The surface this nanobody covers is made of helices and a short loop, with acidic side chains lying beside hydrophobic ones. It belongs to an HTH psq-type domain-containing protein from Bifidobacterium.

Here is the target: MTIDKKVDCIKLAKAVVRQTRNDVLISKTQMTDIAVRCNRNRTTVSRALDTEDMTLSMWFASVSESEIDPLQLINEKIQEQSALADA

And here is our starting nanobody: EVQLVESGGGLVQPGGSLTLSCAASGFTILWYRMAWYRQAPGKKRELVAGIRSSGRTEYADSVKGRFTISRDNAKNSVYLQMNSLRAEDTAVYYCAASFFSTSLGRYVPYWGQGTLVTVSS

In silico complex, binder last:
């Protein structure tokens, strides 16, 4: 079985949102604050985090409310995919 | 290199005012929670005022109505306006930047060197 050496965009995006969901939960960031910041319903934000698929505006609202550096998170997930491809 | 440099401390009489400044370099404060803490001799370091990346503020009960925290993201700086100063405000004041560490699962502070404020008649 051969590992594909191309960027797996779906896996990368899911990894970013999954990490964001965990950080929102651990940081106790309120879903209502995220929703206000991106002009969405709380339920829409919650569903996007649970399905690991969200718009960029919701994602930026999530990381800014949690006070996570978005570049740090993206770089970390990119590096994780690079490390798996080398294995 | 990440640096937080405080300035504006000094000697002031009770009822006086001071403005503390904190200049950040090596990172942008835009995404970070910023705060002022203080530590008087023999006491634990305590939160004085905080300002979220959103602009939401919080204050210790002892300083509410007298102190105002603000941030200027374009100048990468945070300020503490201190009015109606009292002897119990005497302390070393520290600027702090906090970020959420995904690897540690908690907020982690980075500290400046501190600036001394003395309130004495």
């Amino acid at each position: 079985m051969t590992i594909d050496k191309k960027v797996d965009c779906i896996k990368l995006a899911k990894a970013v949102v999954r990490q964001t969901r965990n950080d929102v939960l651990i940081s106790k960031t309120q879903m209502t604050d995220i929703a206000v910041r991106c002009n969405r319903n709380r339920t829409t934000v919650s569903r996007a985090l649970d399905t690991e698929d969200m718009t960029l505006s919701m994602w930026f609202a999530s990381v800014s409310e949690s006070e996570i550096d978005p570049l740090q998170l993206i770089n970390e997930k990119i590096q994780e995919q690079s490390a798996l491809a080398d294995a | 290199e990440v640096q937080l440099v405080e300035s504006g401390g000094g000697l002031v009489q009770p009822g006086g005012s001071l403005t503390l400044s904190c200049a950040a370099s090596g990172f942008t404060i835009l995404w970070y929670r910023m705060a002022w803490y203080r530590q008087a001799p023999g006491k634990k370091r305590e939160l004085v005022a905080g300002i979220r990346s959103s602009g939401r503020t919080e204050y210790a009960d002892s300083v509410k109505g007298r102190f105002t925290i603000s941030r200027d993201n374009a100048k990468n700086s945070v300020y503490l306006q201190m009015n109606s100063l009292r002897a119990e405000d005497t302390a070393v004041y520290y600027c702090a930047a906090s970020f959420f560490s995904t690897s540690l699962g908690r907020y982690v502070p980075y500290w400046g060197q501190g600036t001394l404020v003395t309130v004495s008649s």

Every structure and binding outcome here is a computer prediction, and none comes from an experiment. Numbering runs sequentially along each chain, without an antibody scheme. In each round a script makes replacements in the running best, and only an improvement is carried forward.

We begin with R33K+R56F. The binder's Arg33 and Arg56 form salt bridges with target Glu67 and Glu65, respectively. The pair renders the binder less potent in the prediction. No reliable pose emerges, but weaker pairing with those glutamates is a plausible cause.

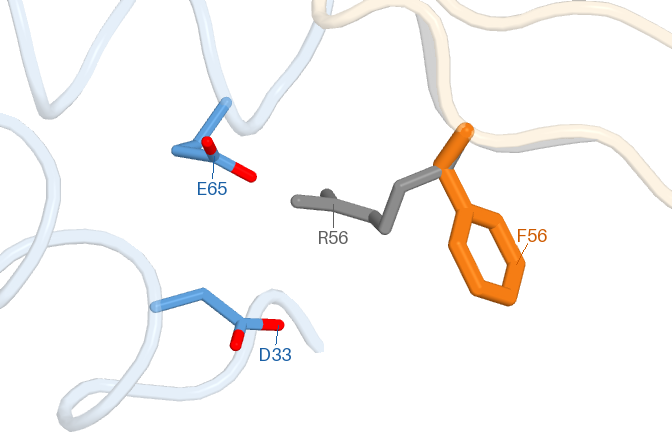
R56F is overlaid on the earlier pose near target Asp33 and Glu65, with the old side chain gray, the new one orange and target residues blue. Only one of the repeated predictions is pictured each time, with dashes for its possible hydrogen bonds; the text goes by what most predictions agree on, which may be fewer bonds.

Next comes W31F+S54N. In CDR1, Trp31 rests against target Phe60, Ser64 and Pro70; in CDR2, Ser54 grazes target Arg37 and Glu65. For this binder, the pair helps predicted binding, and we keep it. Phe31 adds target Val63, and Asn54 hydrogen-bonds to Glu65, which loses its bridge to binder Arg56. Either replacement could be responsible.

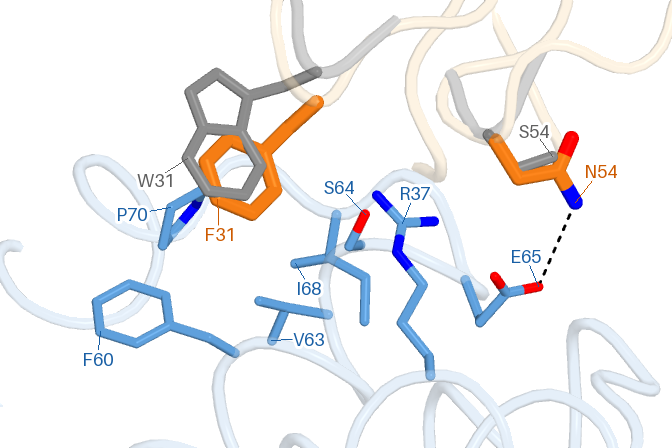
W31F+S54N appears with target Phe60, Val63, Glu65 and Pro70.

Now consider R33N+F100Y+Y107N. Arg33 pairs with target Glu67. In CDR3, Phe100 lies against target Asp23, Ile26, Ser27 and Ile68, while Tyr107 bonds to the backbone of target Ser66. This variant may well bind far less tightly than the running best, the model suggests. Without a dependable pose, we cannot divide the blame.

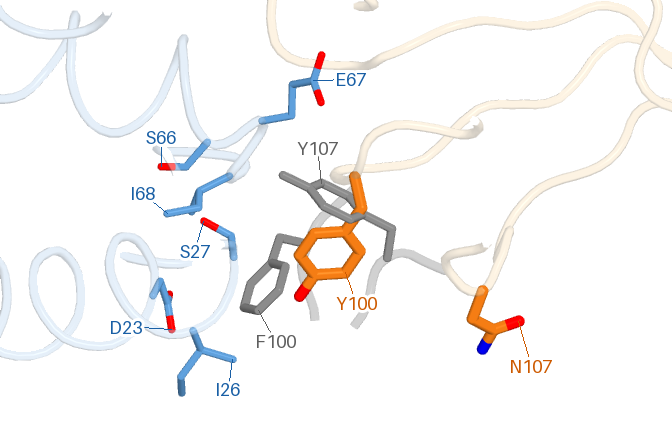
F100Y+Y107N is overlaid on the earlier pose near target Ile26, Ser27 and Ser66.

In R52W+S53D+F99R, Arg52 bridges to target Glu67, Ser53 bonds to target Ser64's backbone, and Phe99 brushes target Glu67 and Gln72. These replacements are predicted to render the binder far less potent. Its placement is uncertain, though removing a positive charge and adding a negative one beside glutamates probably hurts.

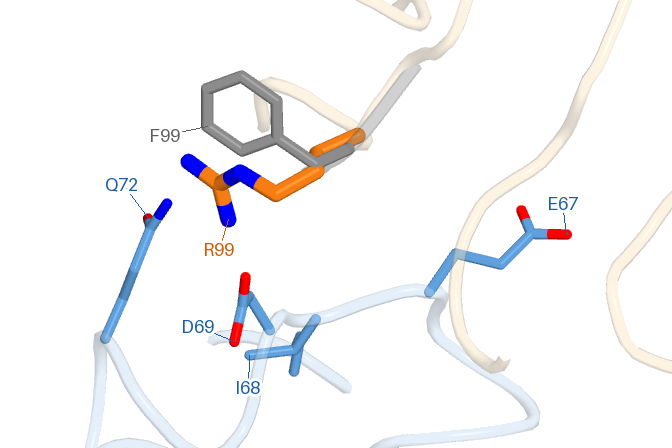
F99R is superimposed on the earlier pose beside target Glu67 and Gln72.

R33L+F100Y+G105L changes the arginine on target Glu67, the ring on target Ile26 and Ile68, and a glycine skimming that same Ile26. The combination greatly hinders modelled binding. The new contacts are unresolved, but leucine cannot supply a salt bridge.

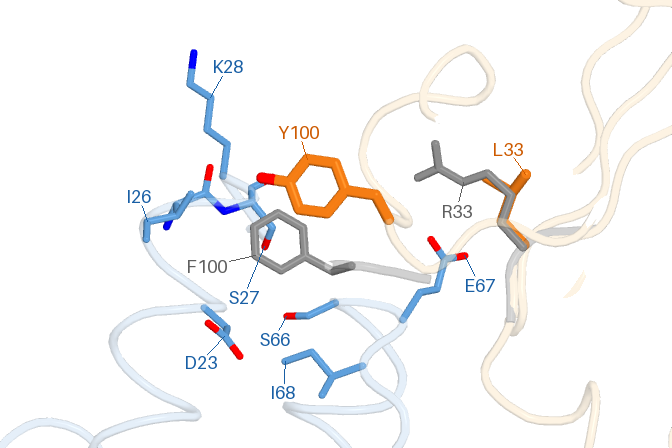
R33L+F100Y is set on the earlier pose with target Ile26, Glu67 and Ile68.

With F31L+N54R+F100Y, we alter Phe31 on the target's Phe60 patch, Asn54 on target Glu65, and Phe100 again. The variant is expected to bind far less tightly than the running best. No trustworthy pose results. Tyr100 recurs in three large losses, so its hydroxyl may fit poorly, although it is never tested alone.

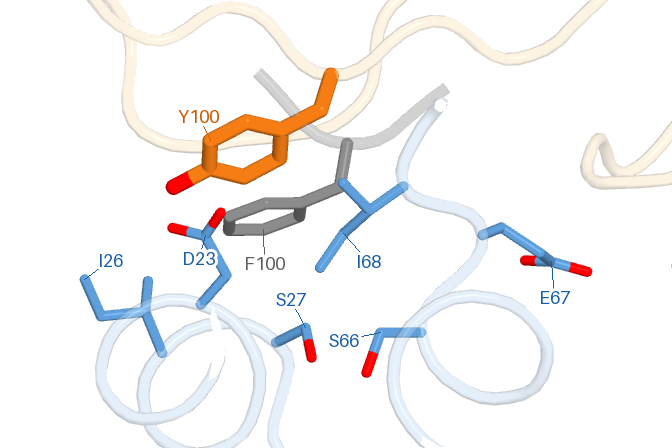
F100Y is overlaid on the earlier pose among target Asp23, Ile26 and Ile68.

Then we have N54S+S98I+T102S. Asn54 bonds to target Glu65, Ser98 has no steady partner, and Thr102 touches target Gln19 and bonds to target Asp23. The set renders the binder more potent in the model and becomes the running best. Ser102 keeps the Asp23 bond, Ile98 just reaches target Glu67, and binder Arg56 regains Glu65 as Ser54 lets go. These contacts offer no clear explanation.

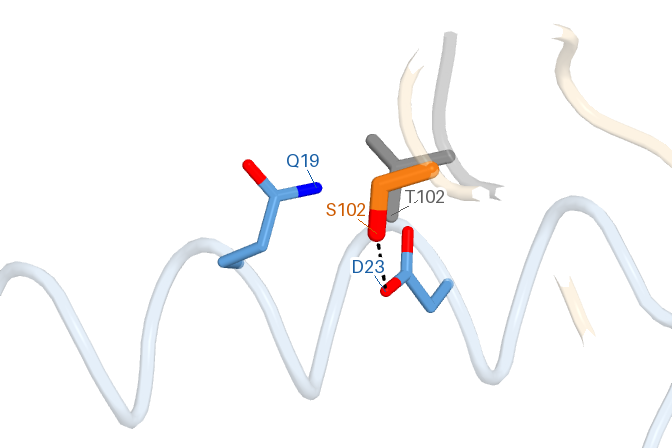
T102S appears beside target Gln19 and Asp23.

Y32G+R56S+Y107R replaces Tyr32, bonded to target Asp69; Arg56, paired with target Glu65; and Tyr107, lying on target Ser27 and Ser66. For this binder, the trio is computed to be roughly binding-neutral, so we leave it behind. Gly32 and Ser56 make no lasting contact, but Arg107 bridges to target Glu67 and binder Phe99 settles against target Asp69, perhaps compensating.

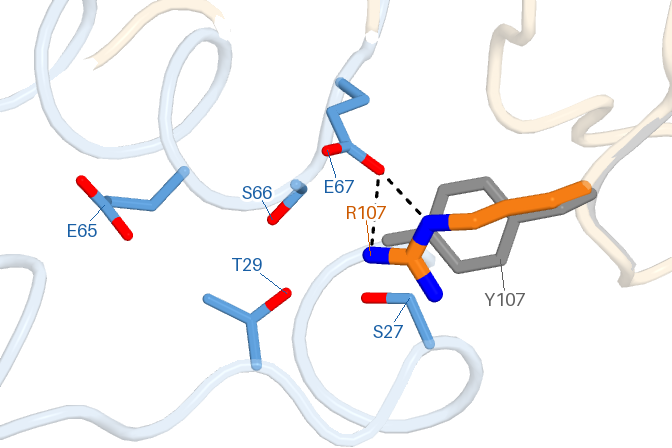
Y107R is shown with target Ser27, Ser66 and Glu67.

Take S53Y+F99I+Y110W. Ser53 hydrogen-bonds to target Ser64, while Phe99 and Tyr110 only graze target Gln72. By prediction, this variant may well bind far less tightly than the running best. The model cannot place it reliably; tyrosine may be too bulky where serine approaches the target's backbone.

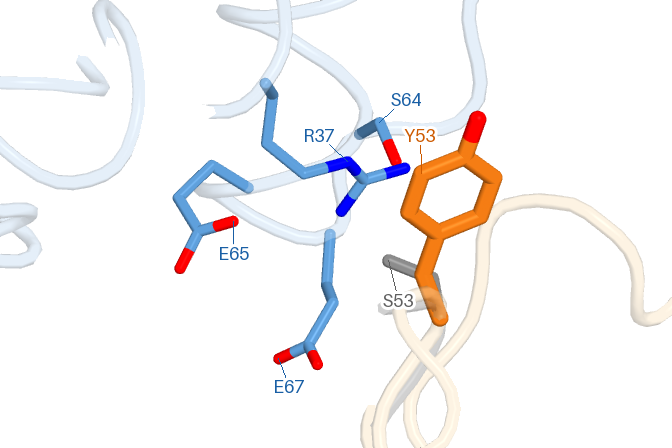
S53Y is superimposed on the earlier pose near target Ser64, Glu65 and Glu67.

F31W+S54N revisits Phe31, on target Phe60, Val63, Ser64 and Pro70, and Ser54, just touching target Glu65. It leaves predicted potency about the same, and the running best stands. Trp31 covers the same residues. Asn54 bonds to Glu65, possibly offset by binder Arg56 losing its bridge and binder Ser53 losing one bond to Ser64.

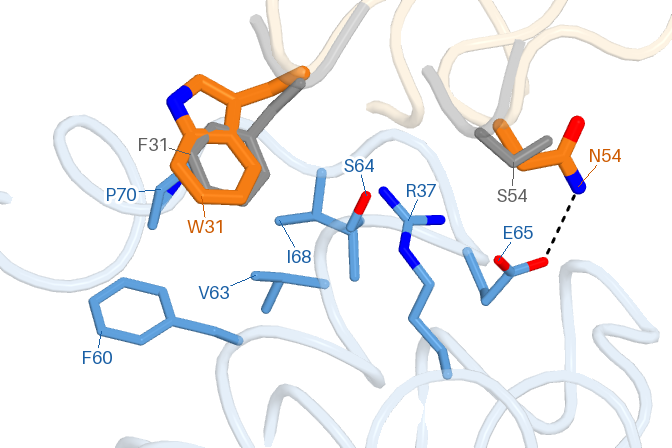
F31W+S54N is drawn with target Phe60, Ser64 and Glu65.

L30M+F31W+S54N repeats that pair from the same starting contacts and also replaces Leu30, which has no stable hold on the target. This combination helps predicted binding, and we carry it forward. Asn54 again takes over target Glu65, and binder Tyr110 gains a hydrogen bond to target Gln72. Met30 is the only difference from the previous round, yet it makes no steady contact, so any effect is presumably indirect.

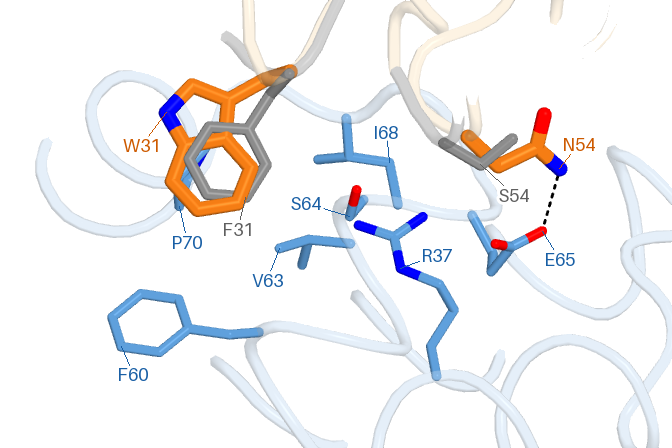
F31W+S54N appears against target Val63, Glu65 and Pro70.

In N54D+F99T+F100I, Asn54 bonds to target Glu65, Phe99 sits at the fringe, and Phe100 shares a backbone hydrogen bond with target Glu67. The variant is modelled as binding far less tightly than the running best. Asp54 and Thr99 disengage, and Ile100 retains only target Asp23 and Ile26. Charge repulsion and poorer packing could both contribute.

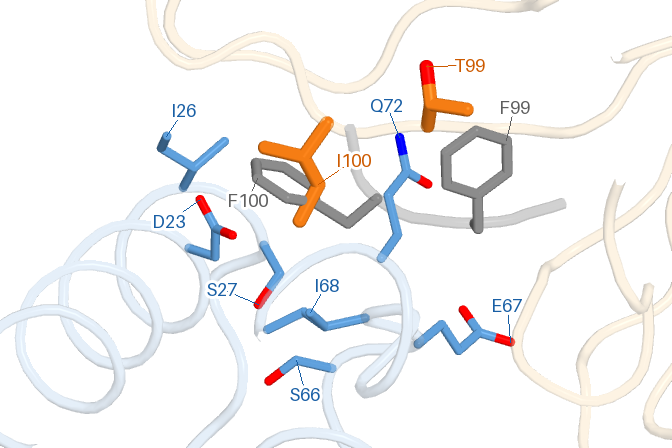
F99T+F100I is shown near target Asp23, Ile26 and Gln72.

M30L+F100L+S102N changes the noncontacting Met30, Phe100 against the target's isoleucines, and Ser102 on target Gln19 and Asp23. It is predicted to render the binder far less potent. Asn102 bonds to target Gln19 and Asn22. Leu100 keeps the ring's packing partners but loses the backbone bond to target Glu67, hinting that hydrophobicity alone is insufficient here.

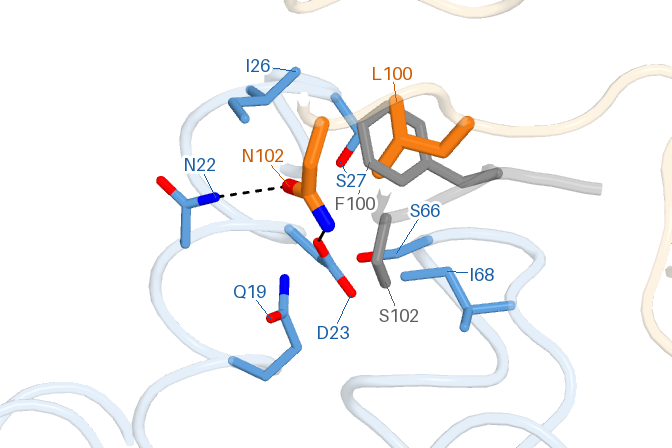
F100L+S102N appears with target Gln19, Asn22, Asp23 and Ile26.

Now to Y32F+R52K. Tyr32 hydrogen-bonds to target Asp69, and Arg52 holds both target Glu67 and the backbone of target Glu65. For this binder, the pair sharply hinders computed binding. Phe32 still touches Asp69 but lacks the bonding hydroxyl, and Lys52 scarcely reaches Glu67. Preserving ring and charge apparently cannot make up for those specific bonds.

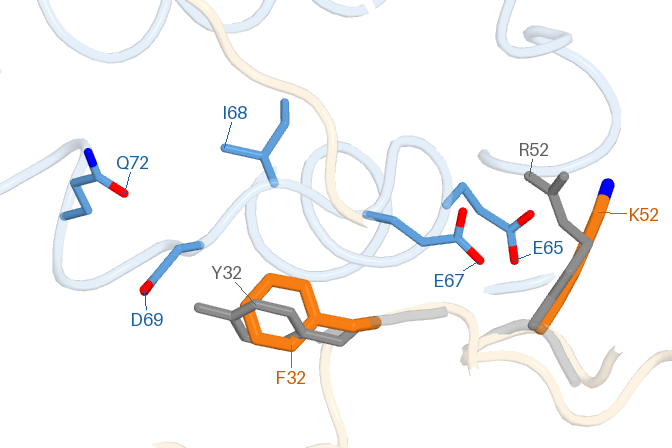
Y32F+R52K is drawn beside target Glu65, Glu67 and Asp69.

S53N+F100K+G105R involves Ser53, bonded to target Ser64 and Glu67, along with Phe100 and Gly105, both beside target Ile26. This variant may well bind far less tightly than the running best, according to the model. Asn53 keeps both bonds, and Arg105 stays peripheral. Lys100 gains a salt bridge to target Asp23 but loses Ile26, Ser27 and the backbone bond, probably a poor trade.

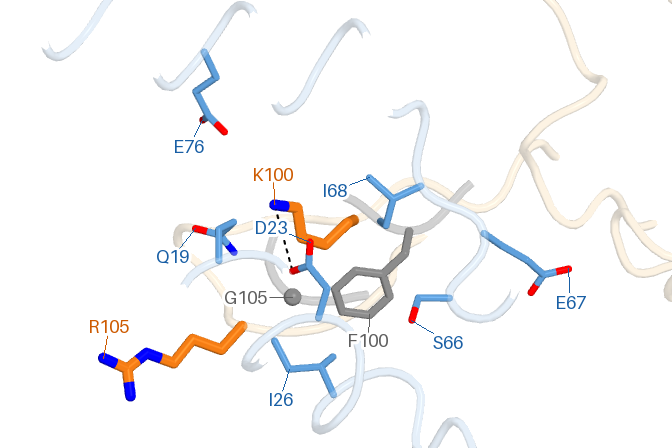
F100K+G105R is shown with target Asp23, Ile26 and Ile68.

S53T+F100P+G105S starts from those same three residues and contacts. It renders the binder far less potent in the prediction. No convincing pose appears, but proline lacks a backbone amide hydrogen and could disrupt pairing with target Glu67.

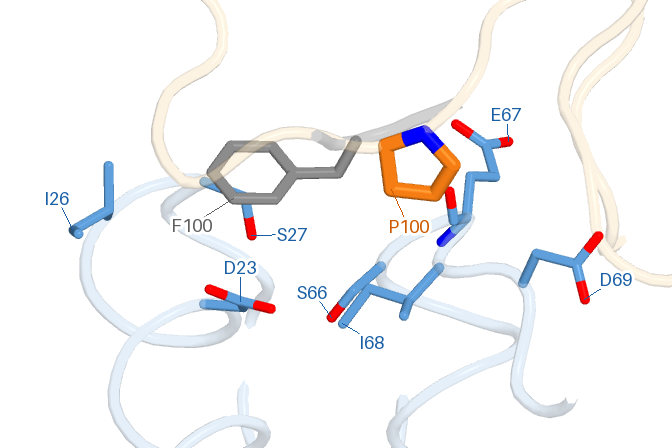
F100P is set on the earlier pose near target Ile26, Glu67 and Ile68.

In W31F+N54S+Y107R, Trp31 covers the target's Phe60 patch, Asn54 bonds to target Glu65, and Tyr107 to target Ser66. The set greatly hinders predicted binding. Phe31 keeps its neighbors, and Arg107 bridges to target Glu67, while binder Arg52 and Ser53 lose their bonds to that glutamate. The arginines may compete, but Arg107 appeared in a neutral round earlier, so context seems to matter.

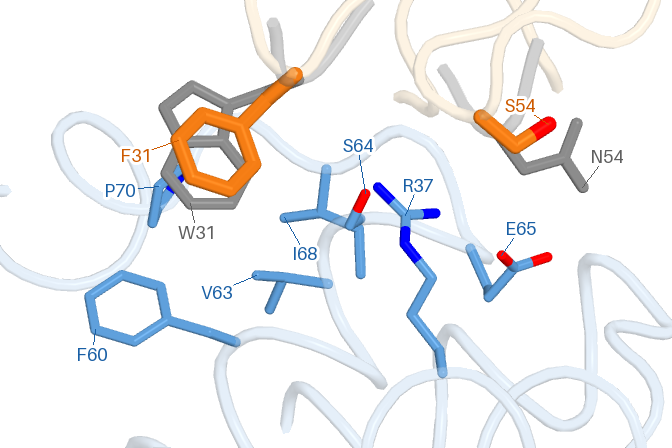
W31F+N54S appears with target Phe60, Val63 and Glu65.

S53H+F100G replaces the serine on target Ser64 and the ring on target Ile26 and Ile68. The variant is expected to bind far less tightly than the running best. Its pose is unsettled; crowding at binder position 53 and a gap at 100 are both plausible.

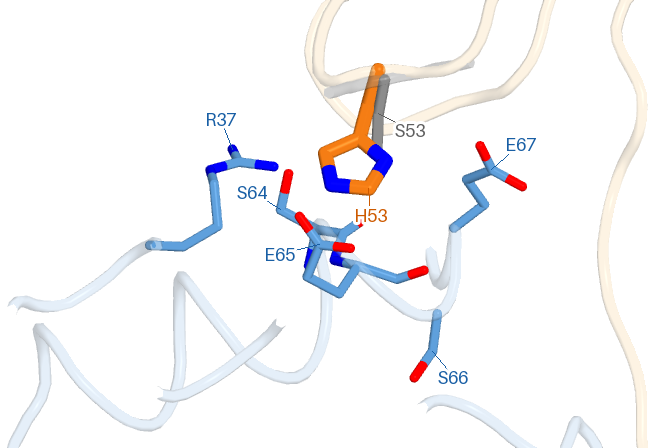
S53H is overlaid on the earlier pose beside target Ser64 and Glu67.

R33S+N54K+G105I changes Arg33 on target Glu67, Asn54 on target Glu65, and Gly105 near target Ile26. It is computed to render the binder far less potent. We have no firm structure, but losing the Arg33 salt bridge is a reasonable suspect.

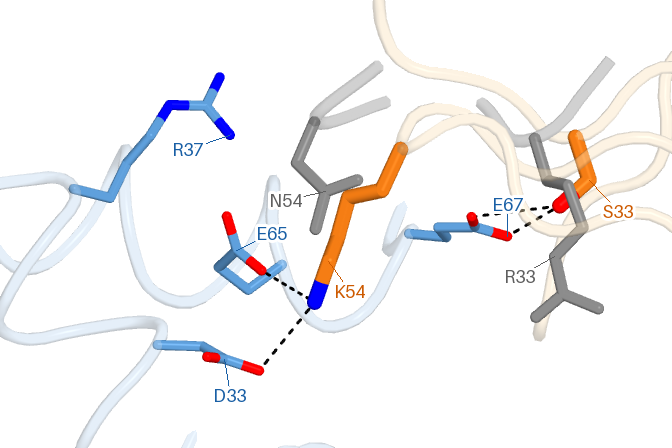
R33S+N54K is shown with target Glu65 and Glu67.

The best design overall therefore comes from round eleven. It differs from the start by L30M+S54N+S98I+T102S and is predicted to bind far better, with a confidently modelled interface in which binder Arg56 pairs with target Asp33.

Here is its sequence: EVQLVESGGGLVQPGGSLTLSCAASGFTIMWYRMAWYRQAPGKKRELVAGIRSNGRTEYADSVKGRFTISRDNAKNSVYLQMNSLRAEDTAVYYCAAIFFSSSLGRYVPYWGQGTLVTVSS

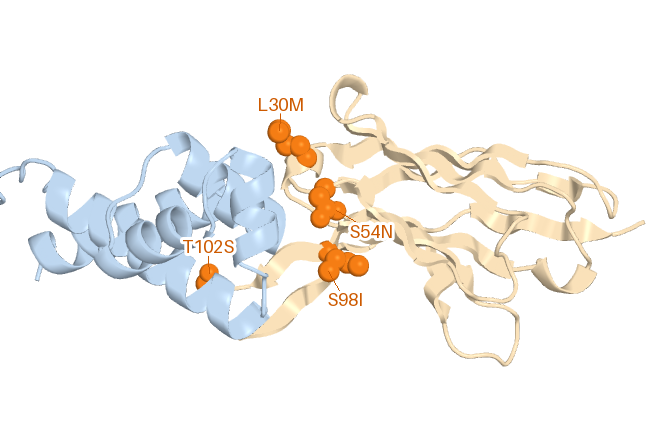
The whole final complex shows the target in pale blue, the binder in pale orange, and side chains that differ from the start as orange spheres.

So what does this target want? The predictions favor a binder that surrounds target Glu67, with arginines at 33 and 52, a small hydrogen-bonding serine at 53, and the backbone of Phe100, whose ring lies against target Ile26 and Ile68. They favor tryptophan or phenylalanine at 31 for the target's Phe60 patch, and tyrosines at 32 and 107 to bond with target Asp69 and Ser66. The binder's Asn54 and Ser102 add polar contacts, and Met30 and Ile98 accompany gains that direct contacts do not explain.

Because the replacements come in groups, the cautions are inferences. Still, the predictions argue against replacing the binder's Phe100, giving up Arg33 or Arg52 even for lysine, putting bulky rings at 53, or bringing acidic CDR2 side chains up to the target's glutamates.